A binder for this site faced a familiar chemical problem: the target presented oily side chains from helices and strands, interspersed with charged and polar groups. Covering the first kind releases water favorably, whereas covering the second has a cost unless new partners are supplied. The target was a winged helix-turn-helix domain-containing protein from Chitinophagaceae, and the binder was a 70-residue miniprotein.

Target sequence: MRNIYEQIQELEGIPGLSKHEQFVQGIINSINAKTLGRGDLLPSVNQLIYKLGFARETIAKGYKELVERGIVQSQNRKGFYVSSDDTGQQLKVALLLYAFDTFQETFYKTFRARLGDNIHIDVFFHHNNIEIFEAIIASTKGRYGMYV

Starting binder: MSFKEILKEQKKLAKEIKKLLGKDANDPEIRKKVFKIMIDFLDKKKDDMTDFEYAIVAVRFIYYIEEFLN

Folding the sequences together gives this model.
Amino acid sequence: MRNIYEQIQELEGIPGLSKHEQFVQGIINSINAKTLGRGDLLPSVNQLIYKLGFARETIAKGYKELVERGIVQSQNRKGFYVSSDDTGQQLKVALLLYAFDTFQETFYKTFRARLGDNIHIDVFFHHNNIEIFEAIIASTKGRYGMYV
Amino acid sequence: MSFKEILKEQKKLAKEIKKLLGKDANDPEIRKKVFKIMIDFLDKKKDDMTDFEYAIVAVRFIYYIEEFLN
């Protein structure tokens, strides 16, 4: 079973996934895989900087998001703890494409039917138009855990 | 098998898919073959992945197809 650091590190290099999102999703994956449970003590910011090489700001932002979502709890003098083993709402993924060919549409529908309840995908079409692309980003700011 | 290894295998498979589509991307038999290759890969690796990892691998196939068709 992969530990929390391995869960975070294995998401490295995925296009469209920032280091902040990598950290947050790695924690969620650890809870879903049951390597972390309610009441477990999470690594300190300093331990994460040392082990992962992420900037302090990135890790602090990640923990702030997890606290805001009710997944993690911060306690003075004790650190960060897992507060829920239900990670709450679906991970929302924004898929940004030029357009759908019928082949891509059929493949999307096929794998979407195999996907569990945890993941919600919304598809946006930009047609290589910079104004449409900017409008999509502006209108979706803060609503998706991942853009592809 | 680790997720990093799965992505590496997917990248190798994407090169083979590009070669197939490069012959005639609009040929229905080539498209049917590519579709089966992608679905078989997802089905084979499904038990080694979380739902999130599965979604990433599946979406990466859509991205590869978009690149190869356009």
């Amino acid at each position: 079973m992969r530990n929390i650091y391995e869960q975070i590190q294995e998401l490295e290099g995925i296009p469209g996934l920032s280091k902040h999102e990598q950290f947050v999703q790695g924690i969620i994956n650890s809870i879903n895989a049951k390597t972390l449970g309610r009441g477990d003590l999470l690594p300190s910011v300093n331990q994460l900087i040392y082990k992962l090489g992420f900037a302090r700001e990135t890790i602090a932002k990640g923990y702030k998001e997890l606290v805001e979502r009710g997944i993690v709890q911060s306690q003075n003098r004790k650190g960060f703890y897992v507060s829920s083993d239900d990670t709450g709402q679906q991970l929302k993924v924004a898929l940004l494409l030029y357009a759908f060919d019928t082949f891509q549409e059929t493949f999307y529908k096929t794998f979407r039917a195999r996907l569990g309840d945890n993941i919600h995908i919304d598809v946006f079409f930009h047609h290589n138009n910079i104004e449409i692309f900017e409008a999509i980003i502006a209108s979706t700011k803060g609503r998706y855990g991942m853009y592809v | 098998m680790s997720f990093k290894e799965i992505l590496k295998e997917q990248k190798k498979l994407a090169k083979e898919i590009k070669k197939l589509l490069g012959k005639d991307a609009n040929d229905p038999e080539i498209r049917k073959k590519v579709f089966k290759i992608m679905i078989d890969f997802l089905d084979k690796k499904k038990d080694d992945m979380t739902d999130f990892e599965y979604a990433i691998v599946a979406v990466r196939f859509i991205y590869y197809i978009e690149e190869f068709l356009n």

Every structure and outcome here was computed, and none was measured. Each design was built from and compared with the baseline, the best design up to that point. The starting binder had no reliable modelled pose.

The first design changed alanine 55 to leucine and alanine 58 to glycine, and binding was predicted to strengthen. A defined pose emerged, with Leu55, on the binder's third helix, nestled among the target's Val93, Phe111, Leu115, Ile119 and Ile121. Gly58 only grazed the target's Phe107 and Phe111. Leucine plausibly supplied a hydrophobic anchor, although neither mutation was tested alone. Both entered the baseline.

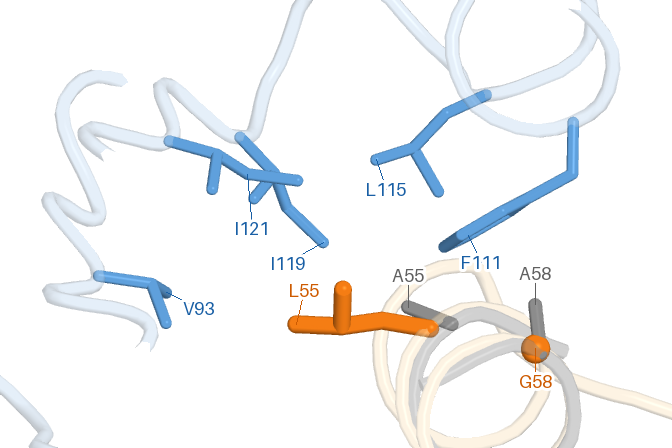
Alanine 55 to leucine and alanine 58 to glycine, with old side chains gray, new ones orange, and target residues, including Val93, Phe111 and Leu115, blue. Each close-up shows one of several predicted models, with close polar atoms joined by dashes; the description keeps to bonds found in a majority of the models.

With tyrosine 54 to phenylalanine and isoleucine 62 to leucine, predicted affinity was higher than the baseline's. Phe54 retained tyrosine's contacts with the target's Phe111, Arg114 and Leu115, while Leu62 kept only Phe107 and Tyr108 of isoleucine's partners. The binder's Glu66 gained a hydrogen bond to the target's Tyr98 backbone. That bond, or shedding a hydroxyl beside oily residues, may have helped. Both mutations were kept.

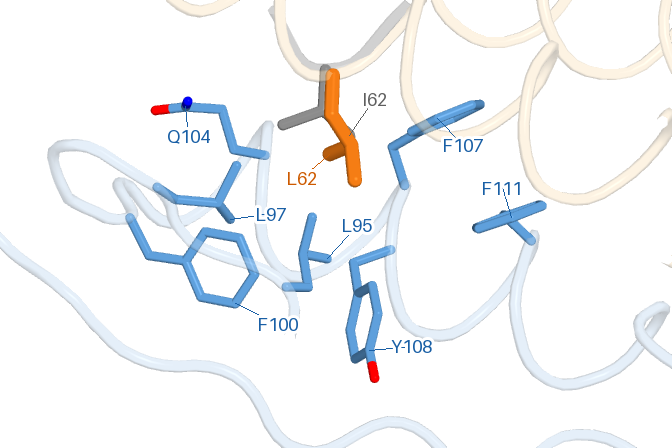
Isoleucine 62 to leucine, with the target's Leu97, Phe107, Tyr108 and Phe111.

For methionine 38 to leucine with phenylalanine 54 to aspartate, the computed verdict was much poorer binding. On the second helix, Leu38 lost methionine's contact with the target's Phe103. Asp54 formed a salt bridge with the target's Arg114 but left Phe111. The ion pair may not have repaid the cost of stripping water from a carboxylate beside hydrophobic residues.

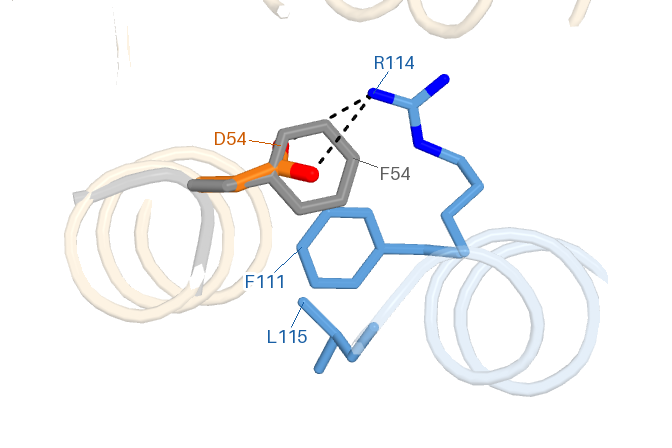
Phenylalanine 54 to aspartate, with the target's Phe111, Arg114 and Leu115.

The design carrying leucine 55 to phenylalanine and glutamate 66 to glutamine performed on a par with the baseline in the model. Phe55 reached further, to the target's Ile121 and Val148, but the binder's Val59 lost Val148. Gln66 preserved the hydrogen bond to the target's Tyr98 backbone, suggesting that this bond needed no charge. Neither mutation was adopted.

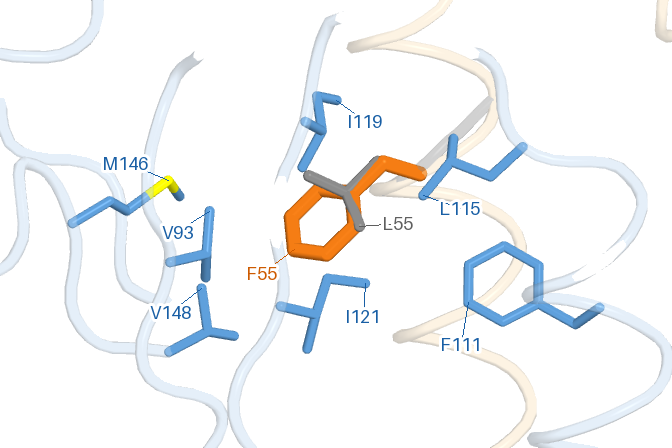
Leucine 55 to phenylalanine, with the target's Val93, Leu115, Ile121 and Val148.

Changing lysine 46 to glutamine and phenylalanine 52 to leucine preserved predicted binding. Gln46 still hydrogen-bonded to the target's Arg114 backbone, and Leu52 still rested against its Met146. Each replacement apparently did its predecessor's job, and the baseline stood.

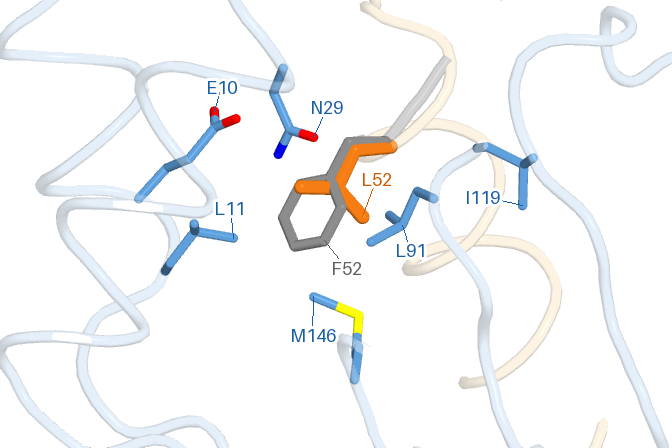
Phenylalanine 52 to leucine, with the target's Leu11, Leu91 and Met146.

When leucine 55 to lysine was combined with tyrosine 63 to valine, binding was expected to weaken sharply. No reliable pose remained. Lysine brought a charge to the position that had faced the target's Val93, Leu115 and Ile119, while valine could not reproduce tyrosine's side-chain hydrogen bonding to the target backbone at Leu96 and Val148. Charge burial was a likely culprit, but either mutation could have contributed.

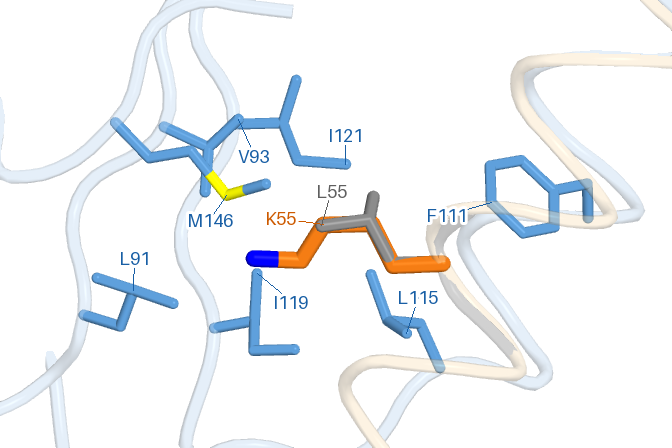
Leucine 55 to lysine, laid onto the earlier pose beside the target's Val93, Leu115 and Ile119.

Lysine 46 to arginine with isoleucine 65 to leucine gave higher predicted affinity. Arg46 hydrogen-bonded to the target backbone at Leu115 as well as Arg114, as a guanidinium group's several donors allow. Leu65 added the target's Phe107 to isoleucine's contacts with Phe103 and Gln104. Either gain could have mattered, and both mutations joined the baseline.

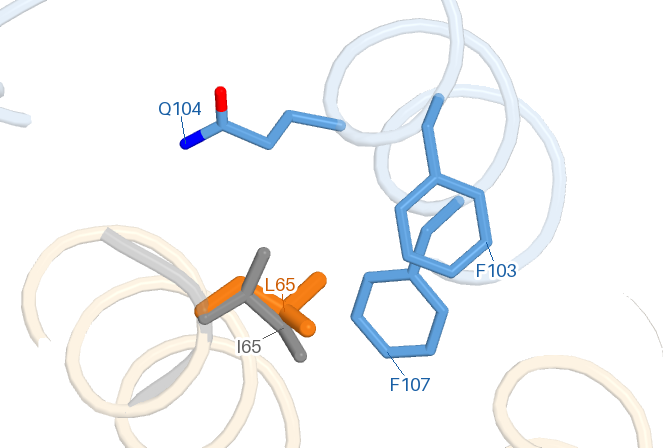
Isoleucine 65 to leucine, with the target's Phe103, Gln104 and Phe107.

The computed result of glutamate 53 to serine with tyrosine 63 to histidine was improved binding. Glu53 had formed a salt bridge with the target's Arg2 but also lay near its Glu10, whereas Ser53 made no lasting contact. His63 only brushed the strands where tyrosine had packed and hydrogen-bonded. Relief of repulsion from Glu10 was conceivable, but the contacts did not readily explain the gain. Both mutations were carried forward.

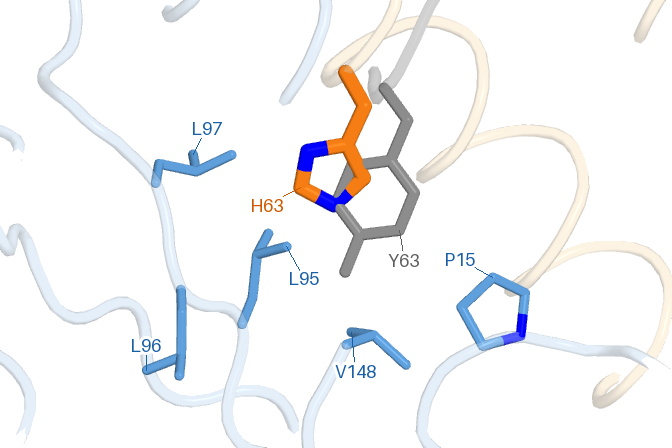
Tyrosine 63 to histidine, with the target's Pro15, Leu96, Leu97 and Val148.

With arginine 31 to lysine and leucine 62 to isoleucine, the binder was predicted to perform much like the baseline. Lys31 stayed against the target's Phe103 but lost the salt bridge to Asp101, while Ile62 regained the target's Leu97 and Phe111. These effects may have cancelled, or both been small. The baseline was retained.

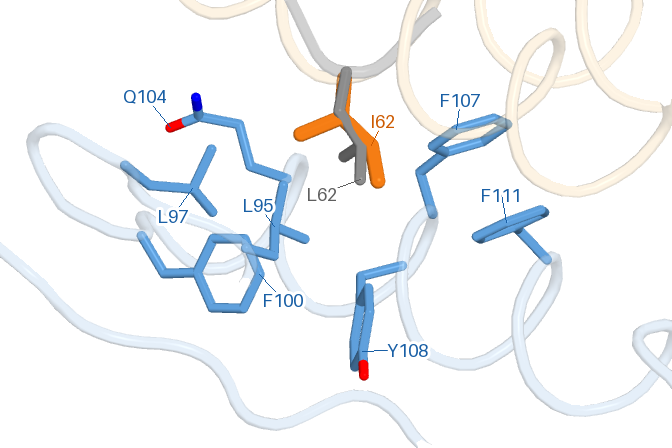
Leucine 62 to isoleucine, with the target's Leu97, Phe107, Tyr108 and Phe111.

Mutating aspartate 51 to histidine and phenylalanine 54 to tryptophan greatly diminished predicted binding. His51 settled against the target's Ile119, which aspartate had only skimmed, and Trp54 kept phenylalanine's partners. However, the binder's Leu55 lost the target's Ile119 and Ile121, so its bulkier neighbors may have dislodged it.

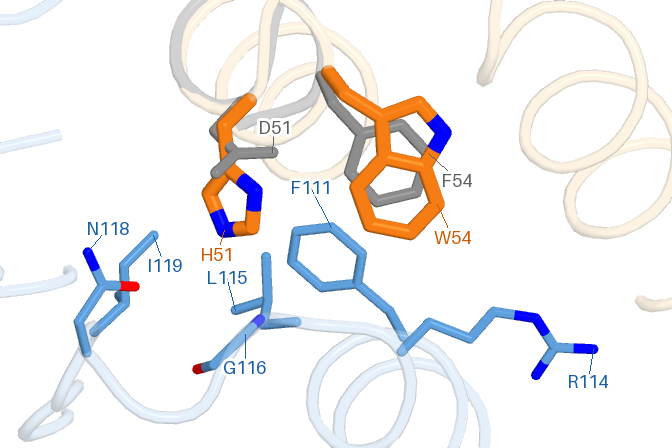
Aspartate 51 to histidine and phenylalanine 54 to tryptophan, with the target's Phe111, Arg114, Leu115 and Ile119.

Once isoleucine 56 to leucine and valine 59 to phenylalanine were applied, the modelled association weakened greatly. Leu56 gave up isoleucine's contact with the target's Ile14. Phe59 added the target's Val93, Phe111 and Ile121 to valine's Leu95 and Val148. Touching more residues need not mean fitting better, and the ring may have crowded a space suited to valine.

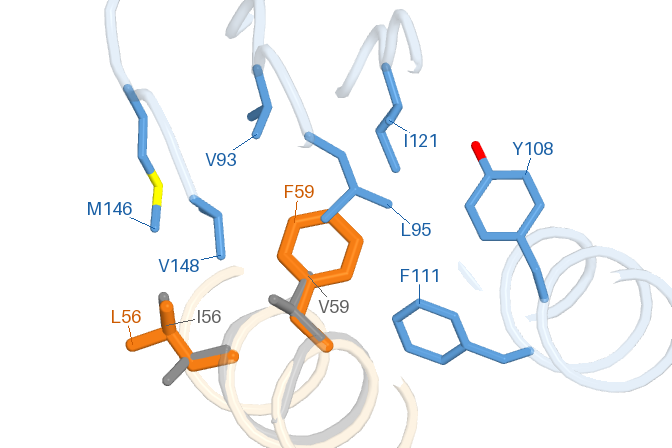
Valine 59 to phenylalanine and isoleucine 56 to leucine, with the target's Val93, Leu95, Phe111 and Val148.

For phenylalanine 54 to leucine with leucine 55 to tryptophan, predicted affinity was far below the baseline's. Leu54 lost the target's Phe111, while Trp55 spread beyond leucine's partners to Leu95, Phe111 and Val148. A pocket that had accepted phenylalanine was perhaps too small for tryptophan.

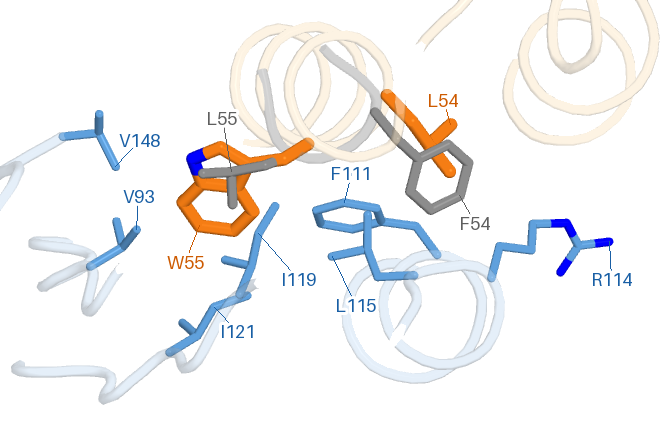
Leucine 55 to tryptophan and phenylalanine 54 to leucine, with the target's Val93, Phe111, Leu115 and Ile121.

Pairing phenylalanine 54 to leucine with leucine 62 to alanine left computed binding essentially unaffected. Leu54 again lost the target's Phe111, and Ala62 largely withdrew from Phe107 and Tyr108. The binder's Val59 and Leu65 picked up Phe111 and Phe107 respectively, perhaps compensating. Although not adopted, this design pointed to Trp55 as the likelier cause of the preceding loss.

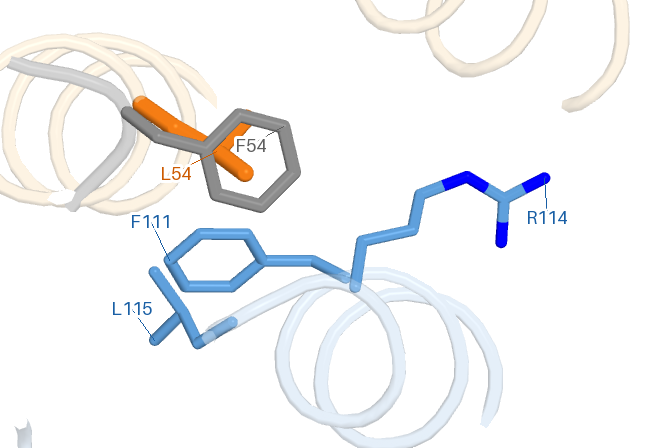
Phenylalanine 54 to leucine, with the target's Phe111, Arg114 and Leu115.

The form bearing phenylalanine 35 to leucine and glutamate 66 to arginine was predicted to perform worse than the baseline. Leu35 kept the target's Phe103, Thr106 and Phe107 but no longer reached Thr110. Arg66 lost the target's Leu97 and the hydrogen bond to Tyr98. Glutamate and glutamine can both accept a bond from a backbone NH and arginine cannot, which may explain part of the decline.

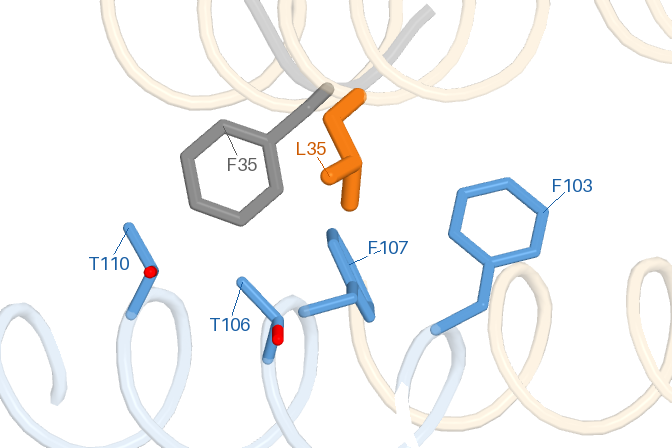
Phenylalanine 35 to leucine, with the target's Phe103, Thr106, Phe107 and Thr110.

Threonine 50 to isoleucine with aspartate 51 to asparagine severely diminished predicted binding. The model lost any dependable pose, although the binder's Thr50, in a loop, had only grazed the target's Asn29, and Asp51 had been similarly peripheral. The contacts offered no explanation. Threonine and aspartate often stabilize the start of a helix, so the binder's own structure may have suffered.

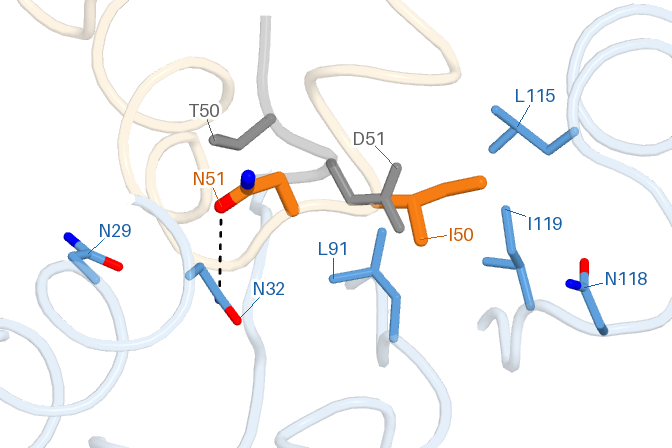
Aspartate 51 to asparagine and threonine 50 to isoleucine, with the target's Asn29, Leu115, Asn118 and Ile119.

After methionine 1 to leucine and aspartate 48 to asparagine, binding was expected to remain about the same. Leu1, like methionine, only brushed the target's Arg2, and Asn48 did likewise where aspartate had made no steady contact. Both positions seemed too marginal to matter.

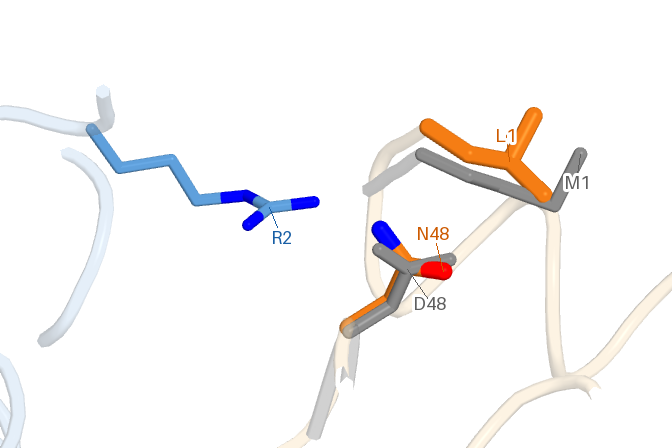
Methionine 1 to leucine and aspartate 48 to asparagine, with the target's Arg2.

The best design overall was therefore the eighth, carrying Arg46, Ser53, Phe54, Leu55, Gly58, Leu62, His63 and Leu65. It had a confidently modelled interface and far better predicted binding than the start.

Final binder: MSFKEILKEQKKLAKEIKKLLGKDANDPEIRKKVFKIMIDFLDKKRDDMTDFSFLIVGVRFLHYLEEFLN

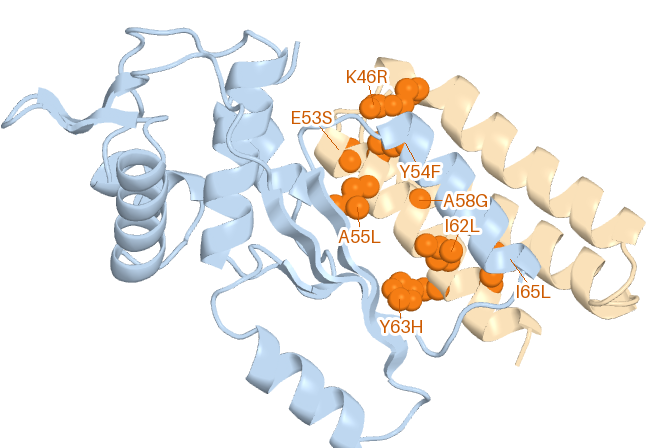
The final complex, with the target pale blue, the binder pale orange, and side chains differing from the start as orange spheres.

The predictions favored a closely fitted hydrophobic face on the binder's second and third helices. Position 55 took leucine or phenylalanine against the target's Val93, Leu115, Ile119 and Ile121, supported by a compact valine at 59 and phenylalanine or leucine at 54. The binder's Phe52 and Ile56 extended this face, while Phe35, Met38, Ile39, Leu42, Phe61, Leu62 and Leu65 covered the target helix bearing Phe103, Phe107 and Phe111, with some latitude at 62. Around the rim, the favored designs had a hydrogen-bond acceptor at 66 and a donor at 46, and the best placed Arg31 and Asp43 opposite the target's Asp101 and Arg114.

With the caution that mutations always came in pairs, the predictions argued against charge or tryptophan at binder positions 54 and 55, a large ring at 59, arginine at 66, and replacing Thr50 and Asp51 together.